User: The target is the ubiquitin-like domain-containing protein from Helotiales: MSDNGSPDRSSPPVKDKPETLSIKVKDQNNQEMTFKIKYTTKLEKVMAAYCKAQEIDIGTRRFLFEGHRIQKDDTPQSLEMEDDDMIDVFVEQQGGTQ
The starting antibody Fv, with its heavy (HC) and light (LC) chains each numbered sequentially, is: VH: QVQLVQSGAEVKKPGSSVKVSCKASGGTSSDDAISWVRQAPGQGLEWMGWILIDDGIANYAQKFQGRVIITADESSNTAYMELNSLKSEDTAVYYCAKESIKNKGDEEDKGIRASDIWGQGTMVTVSS VL: DIVLTQTPLSLPVSLGDQASISCRSSQSLLSSSGNTYLHWYLQKPGQSPKLLIYKVSNRISGVPDRFSGSGSGTDFTLKISRVEAEDLGVYFCSQDLFLMTTTFGAGTKLELK

The two are predicted to dock like this:
Amino acid sequence: MSDNGSPDRSSPPVKDKPETLSIKVKDQNNQEMTFKIKYTTKLEKVMAAYCKAQEIDIGTRRFLFEGHRIQKDDTPQSLEMEDDDMIDVFVEQQGGTQ
Amino acid sequence: QVQLVQSGAEVKKPGSSVKVSCKASGGTSSDDAISWVRQAPGQGLEWMGWILIDDGIANYAQKFQGRVIITADESSNTAYMELNSLKSEDTAVYYCAKESIKNKGDEEDKGIRASDIWGQGTMVTVSS
Amino acid sequence: DIVLTQTPLSLPVSLGDQASISCRSSQSLLSSSGNTYLHWYLQKPGQSPKLLIYKVSNRISGVPDRFSGSGSGTDFTLKISRVEAEDLGVYFCSQDLFLMTTTFGAGTKLELK
């Protein structure tokens, strides 16, 4: 049984997505920031904007999407992100000589 | 010298939408944000969201998510705020304001991180 | 949401008086970076708000030194040492501790007796 048996039933296919989407950035204290960005926006810009807003050094944080660290050239398009998808922010592991 | 010039007053019917523009002149940087704040007659100030003009990255207050769209046109240094499904309670003056978000590398003057330059305001009246 | 409570809501003064306006936050405005994100704005009749003081006590360039801000944690005060006619209007405190939760106090109207 298939849900795609009617090619003309739905006028707009999925690839008619809006030009922008909402991305949420959530820290370990459950505080969320919502960013409205283009699917082609490099997520590094979102991470930088988040860190500037929080007045923190980006190097002290790691940003994950679905458990994987976001890379420099990742975009919502390249990661196949959808509206309201979540980026998780964690403090980078602090080494110790304990 | 950054100046913010907003589009003119609007009269709207309930259920319609309004889009207010805010043109920044005198230069902006990716470290600056344009915030949108409204003020109903005789009332206080209510923050709606902000946008980085150069990047198009926006953020919204929870109260307005789903009804407000904040966008920017980097080529014209113009931010826009669109409010949908208007109600009479949306009658207000809508302000844009510049918010400086500086990196820590500028040791002489720490980031203000507050709205230090405001537009002149745009009156939006929602009535039948 | 972080609630800011301003007192008084109306402050009648004579020119030359000292004025004192209180802003109390429902939670601490001190960030882990050491900054406290409490700001003061003045809105004169028919005008846009103007930033006076940011991060508790820092005056914006051009703001006279008769304005001073103080406080920490949850309790903050704006003082005007000698009120002038140009100081009349509505004063708002504001917080943006996490940027996402910007809120304003209800305002304090500074007006002539």
């Amino acid at each position: 049984m298939s849900d795609n048996g009617s090619p003309d039933r739905s006028s707009p296919p999925v690839k008619d997505k809006p030009e922008t989407l909402s991305i949420k950035v959530k820290d370990q204290n459950n505080q969320e920031m919502t960013f409205k960005i283009k699917y082609t926006t490099k997520l590094e810009k979102v991470m930088a904007a988040y860190c500037k807003a929080q007045e923190i050094d980006i190097g002290t944080r790691r940003f994950l999407f679905e458990g994987h660290r976001i890379q420099k050239d990742d975009t919502p398009q390249s990661l196949e992100m959808e509206d309201d998808d979540m980026i998780d922010v964690f403090v980078e592991q602090q080494g110790g000589t304990q | 010298q950054v100046q913010l010039v907003q589009s003119g007053a609007e009269v709207k019917k309930p259920g319609s939408s309004v889009k207010v523009s805010c043109k920044a002149s005198g230069g902006t940087s990716s470290d600056d944000a344009i915030s949108w704040v409204r003020q109903a007659p005789g009332q206080g100030l209510e923050w709606m969201g902000w946008i980085l003009i150069d990047d198009g990255i926006a953020n919204y207050a929870q109260k307005f998510q789903g009804r407000v769209i904040i966008t920017a046109d980097e080529s014209s240094n113009t931010a826009y705020m669109e409010l949908n499904s208007l109600k009479s309670e949306d009658t207000a003056v809508y302000y844009c304001a510049k918010e400086s978000i500086k990196n820590k590398g500028d040791e002489e003057d720490k980031g203000i991180r507050a709205s230090d330059i405001w537009g002149q305001g745009t009156m939006v009246t929602v009535s039948s | 949401d972080i609630v800011l409570t301003q007192t008084p809501l109306s402050l009648p003064v004579s020119l030359g008086d000292q004025a004192s306006i209180s802003c109390r936050s429902s939670q601490s405005l001190l960030s882990s970076s050491g900054n406290t994100y409490l700001h003061w704005y003045l809105q004169k009749p028919g005008q846009s708000p103007k930033l006076l003081i940011y991060k508790v006590s820092n005056r914006i360039s051009g703001v006279p030194d008769r304005f001073s801000g103080s406080g920490s944690g949850t309790d903050f005060t704006l003082k005007i040492s000698r009120v002038e006619a140009e100081d009349l209007g509505v004063y708002f405190c504001s917080q943006d501790l996490f940027l996402m939760t910007t809120t304003f106090g209800a305002g304090t109207k500074l007006e002539l007796k």

Reply: The structures and binding effects discussed here all come from computation, and none is an experimental finding.

User: Does HC I57E with LC K55N damage the interface?

Reply: Yes, binding likely suffers. In the parent, the best design so far, HC I57 in CDR-H2 rests against target F35, I37, K45 and V46, while LC K55 in CDR-L2 forms a salt bridge with target E55. The variant has no reliable placement, but putting a charge in a largely hydrophobic patch and removing an ion pair could both be costly.

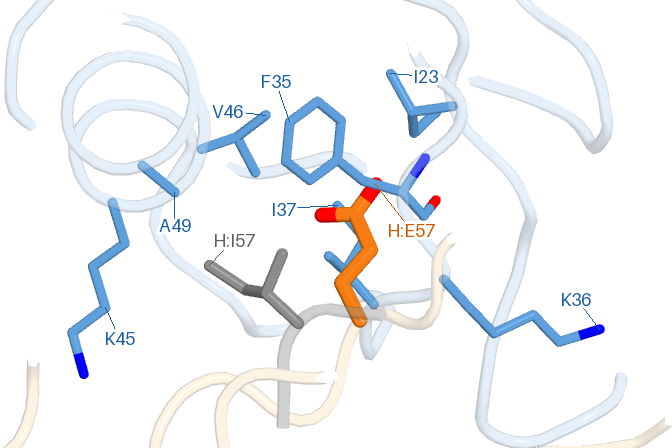
HC I57E laid onto the parent's pose near target F35, I37, K45 and V46, with the old side chain gray, the new one orange and target residues blue. The close-ups each come from a single predicted structure, whose polar contacts are dashed; the discussion ignores those that don't recur across predictions.

User: Would HC L52G/N59H be a step backward?

Reply: Yes, predicted binding worsens. In the parent's CDR-H2, L52 touches target A49 and N59 hydrogen-bonds to the backbone of target T34. Glycine removes a nonpolar side chain and histidine may not reproduce that bond, though the variant's pose is too uncertain to tell.

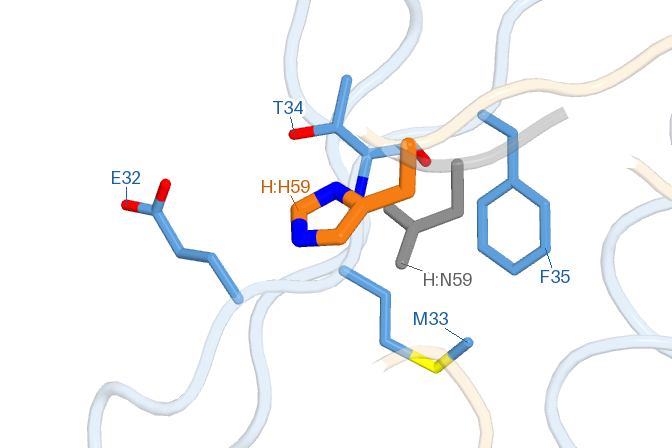
HC N59H laid onto the parent's pose beside target E32, M33, T34 and F35.

User: Does HC I34V with LC L97N help or hurt?

Reply: It helps greatly in the prediction, and this becomes the parent. Neither position, in CDR-H1 and CDR-L3 respectively, holds a steady target contact before or after, so the effect is probably indirect. The pose shifts: HC I57 reaches target T41, and LC S31 and S33 hydrogen-bond to target E55. The LC K55 salt bridge and HC I101's contact with target K52 are lost.

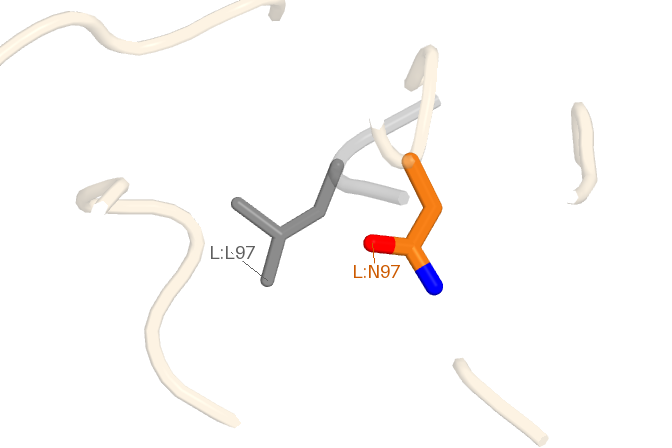
LC L97N, with the old binder laid onto the new pose and no target residue close enough to draw.

User: Would LC S31Q/M100L leave it binding any differently from the parent?

Reply: Yes, more weakly, as modelled. LC S31 in CDR-L1 gives up its hydrogen bond to target E55, and the longer glutamine only grazes target A53 and E55. LC L100 in CDR-L3 keeps methionine's contact with target M33 and adds A53, which may not make up for the lost bond.

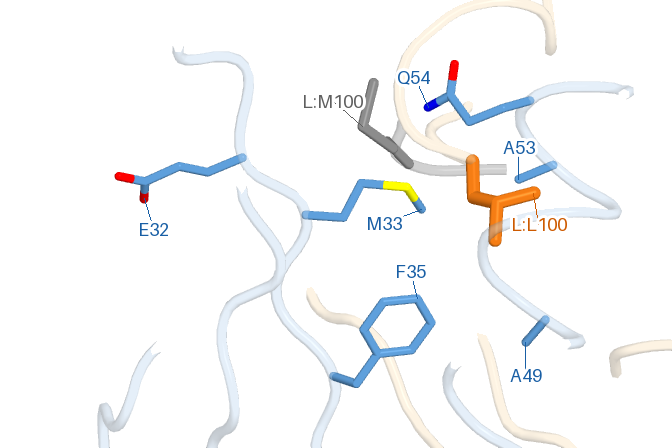
LC M100L near target M33, F35 and A53.

User: Is the binder improved by HC I57V with LC S33N?

Reply: It appears not; predicted binding worsens sharply. The shorter HC V57 still meets target F35 and I37 but no longer reaches T41, K45 or V46. LC N33 bonds to the target's Q54 backbone instead of E55, and LC S31 loses E55 too. The LC K55 salt bridge returns, but seemingly cannot offset the underfilled patch and lost bonds.

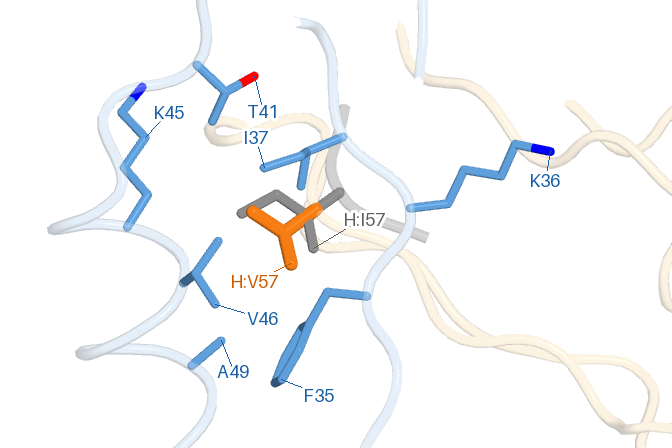
HC I57V with target F35, I37, T41, K45 and V46.

User: Following HC A58L/G111N with LC F98I, how does it compare with the parent?

Reply: It is predicted to bind better, and it takes over as parent. HC L58 keeps the backbone-to-backbone hydrogen bond with target K36 and now also lies against that strand residue, whose long aliphatic stem suits leucine. HC N111 in CDR-H3 just brushes target E55, and LC I98 gives up phenylalanine's contact with target A53.

The pose shifts too. HC N59 settles against target T34, LC K55 regains E55, LC S31 and S33 release it, and S33 bonds to the Q54 backbone. No single edit can take the credit.

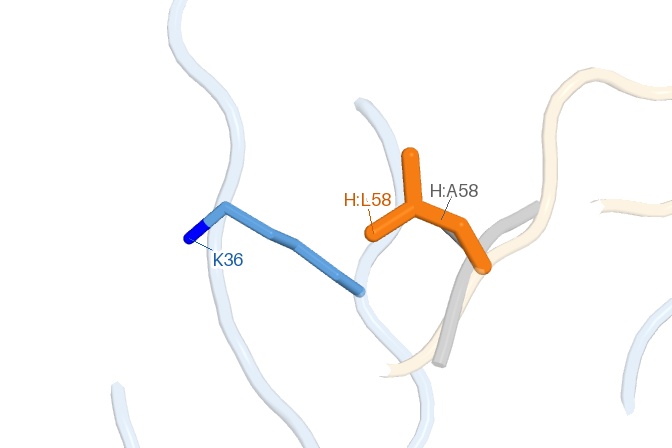
HC A58L beside target K36.

User: Does HC I57M with LC S33Q/K55H damage the interface?

Reply: Yes, binding likely suffers badly. HC M57 trades target T41 for A49 in a shifted pose. LC Q33 leans on target E55 instead of bonding to the Q54 backbone, and LC H55, mostly uncharged, loses the salt bridge. Methionine still covers most of the patch, so the lost polar contacts may matter as much as its different shape.

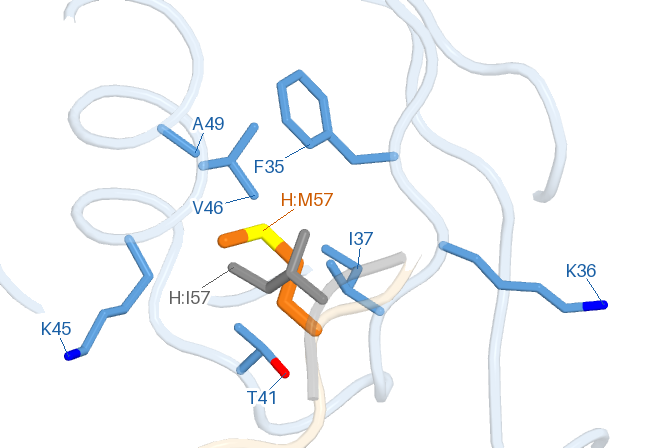
HC I57M among target F35, I37, T41, K45, V46 and A49.

User: Would LC S33N/N97L be a step backward?

Reply: Yes, computed binding worsens. LC N33 keeps serine's bond to the target's Q54 backbone. Position 97 goes from skimming target A53 and Q54 to skimming Q31, M33 and Q54, and HC N59 no longer rests against T34. Restoring leucine, which has no polar side chain to offer the helix end, is a plausible cause, but these faint contacts don't establish it.

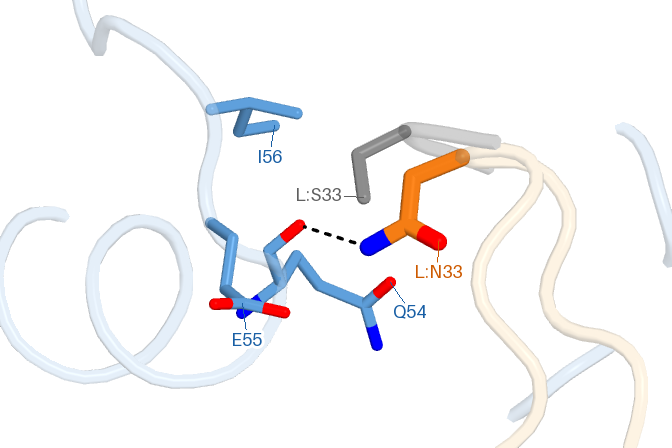
LC S33N near target Q54, E55 and I56.

User: Does HC D31E/N59Y help or hurt?

Reply: It hurts severely in the prediction, and no dependable pose emerges. In the parent, HC D31 in CDR-H1 only grazes target K52, whereas HC N59 sits against target T34 and bonds to its backbone. Both ring substitutions at 59 accompany uncertain poses, suggesting little room beside the strand, though neither comes alone.

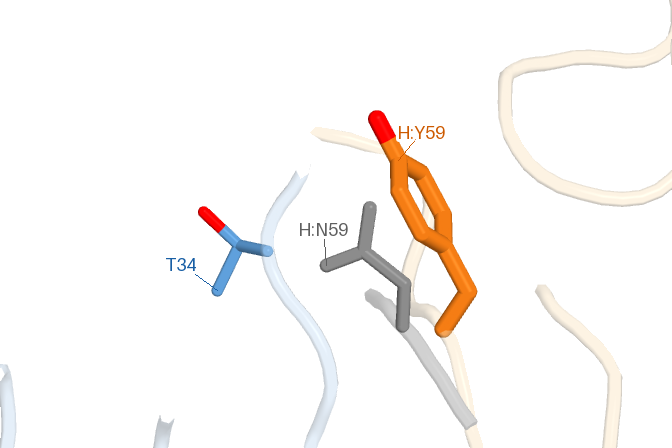
HC N59Y beside target T34.

User: Would HC D55S/R113N leave it binding any differently?

Reply: Yes, more strongly according to the model, so this is the new parent. HC S55 in CDR-H2 gives up aspartate's salt bridge and hardly reaches target K45. HC N113 in CDR-H3 lies against target E55 as arginine did, and LC S32 gains a hydrogen bond to target D27. Exposed charges can cost as much to desolvate as they return, which may explain why these two are dispensable.

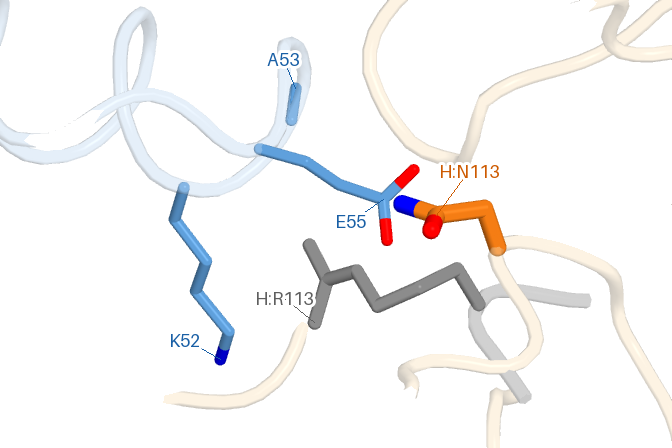
HC R113N near target K52, A53 and E55.

User: Is the binder improved by LC S33N/N35K?

Reply: It appears not; predicted binding is about the same, and the parent stays. LC N33 preserves the bond to the target's Q54 backbone, while LC K35 in CDR-L1 replaces a hydrogen bond to target E55 with a salt bridge. LC S32 gains bonds to target N29 and Q31, but LC L30 loses Q31 and LC Y37 loses the A53 backbone. The trades seem to cancel.

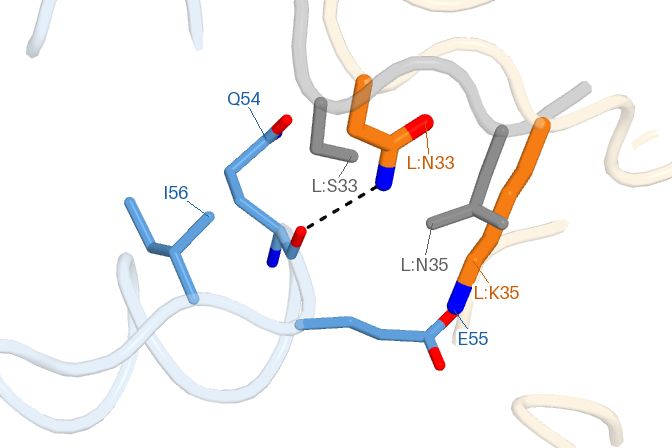
LC S33N/N35K with target Q54, E55 and I56.

User: Following HC S55D/E99I, how does it compare with the parent?

Reply: It is expected to bind far worse. HC D55 restores the salt bridge with target K45, and HC position 99 has no steady target contact as either residue. Despite some new contacts, LC L30, S32 and N97 lose theirs with target Q31, D27 and A53, respectively. HC E99 may support CDR-H3 from within, though the effects of the two edits cannot be separated.

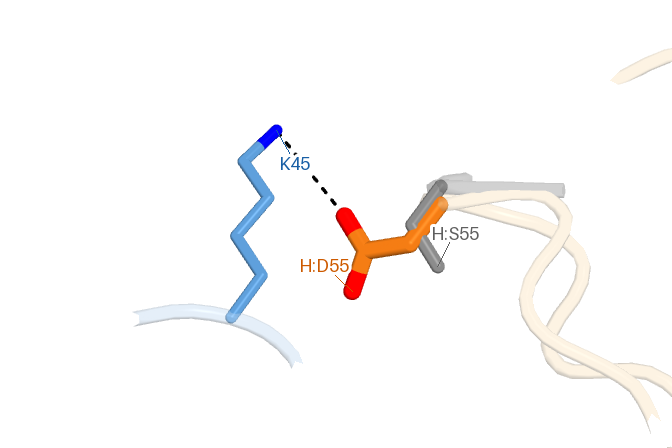
HC S55D beside target K45.

User: Does LC S31Q/N35K damage the interface?

Reply: Yes, binding likely suffers. LC K35 again pairs with target E55, and LC Q31, like serine, only brushes target Q31 and Q54. Next door, LC S33 loses its bond to the Q54 backbone. Since N35K also appears in a design that holds level, suspicion falls on the bulkier glutamine disturbing CDR-L1.

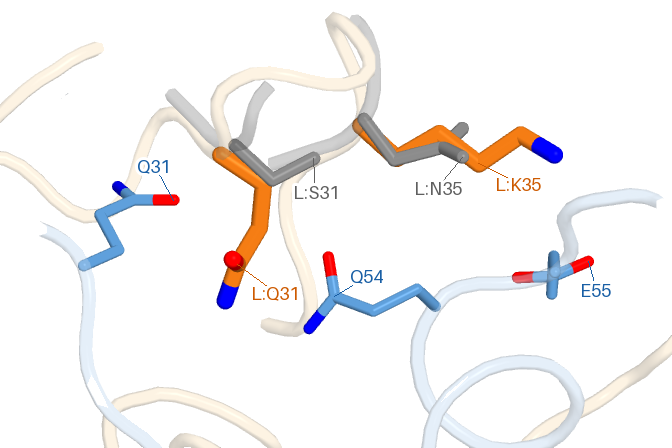
LC S31Q/N35K near target Q31, Q54 and E55.

User: Would HC D31G/N111P with LC S31Q be a step backward?

Reply: Yes, modelled binding worsens, even though each edited position firms up a faint contact. HC G31 bonds through its backbone to target K52, HC P111 presses against E55, and LC Q31 hydrogen-bonds to Q54. However, HC N113 loses its contact with target E55 and LC N35 its bond there, perhaps because the rigid proline displaces them.

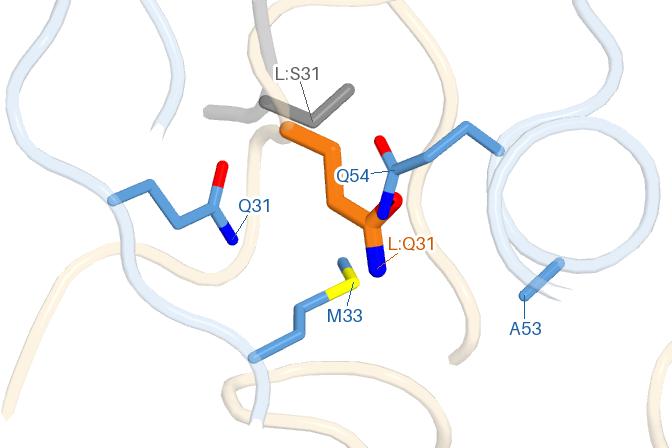
LC S31Q with target Q31, M33, A53 and Q54.

User: Does HC I57Q with LC S31T help or hurt?

Reply: The prediction is that it hurts badly, and the variant cannot be placed with confidence. In the parent, LC S31 scarcely meets target Q31 and Q54, while HC I57 spans target F35, I37, T41, K45 and V46. A polar amide in that patch is the likelier problem, although threonine may contribute.

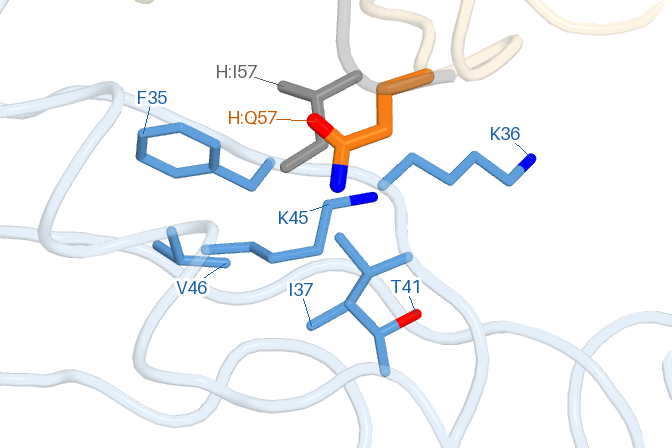
HC I57Q laid onto the parent's pose near target F35, I37, T41, K45 and V46.

User: Which design is best overall, and what does this target want?

Reply: The best carries HC I34V/D55S/A58L/G111N/R113N and LC L97N/F98I. It is predicted to bind far better than the start, with a confidently modelled interface: VH: QVQLVQSGAEVKKPGSSVKVSCKASGGTSSDDAVSWVRQAPGQGLEWMGWILIDSGILNYAQKFQGRVIITADESSNTAYMELNSLKSEDTAVYYCAKESIKNKGDEEDKNINASDIWGQGTMVTVSS VL: DIVLTQTPLSLPVSLGDQASISCRSSQSLLSSSGNTYLHWYLQKPGQSPKLLIYKVSNRISGVPDRFSGSGSGTDFTLKISRVEAEDLGVYFCSQDNILMTTTFGAGTKLELK

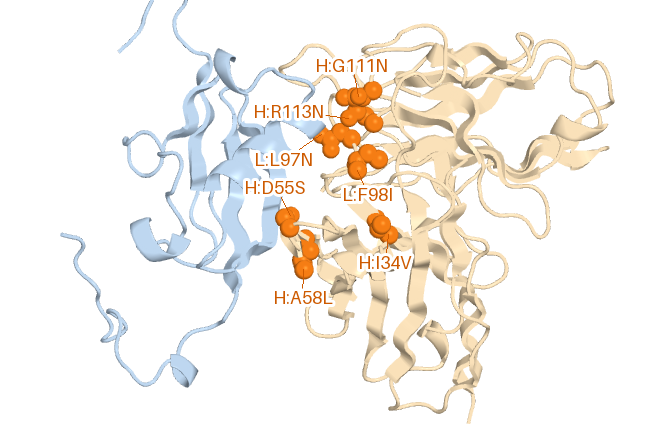
The final complex, with the target pale blue, the binder pale orange and side chains that differ from the start as orange spheres.

On the heavy chain, the predictions favor a branched hydrophobic residue, I57, filling the patch between the target's strand and helix, with W50 also against target F35. Along the strand, they favor L58 and Y60 against target K36, the backbone bond from L58, and a compact N59 at target T34.

On the light chain, they favor polar partners around the helix end. N35, Y37 and K55 engage target E55, assisted by HC N113, while S33, Y37 and N97 bond to the backbone of target A53 and Q54. LC L99 supplies nonpolar contact with target A49 and A53, and LC L30 and S32 bond to target Q31 and D27.

The predictions weigh against polar, shorter or unbranched replacements for HC I57, rings at HC 59, glutamine at LC 31 and a hydrophobic swap at HC 99, though all of these come with other edits. They also give little reason to add salt bridges for their own sake, since neither HC D55 nor LC K35 yields a better design by forming one.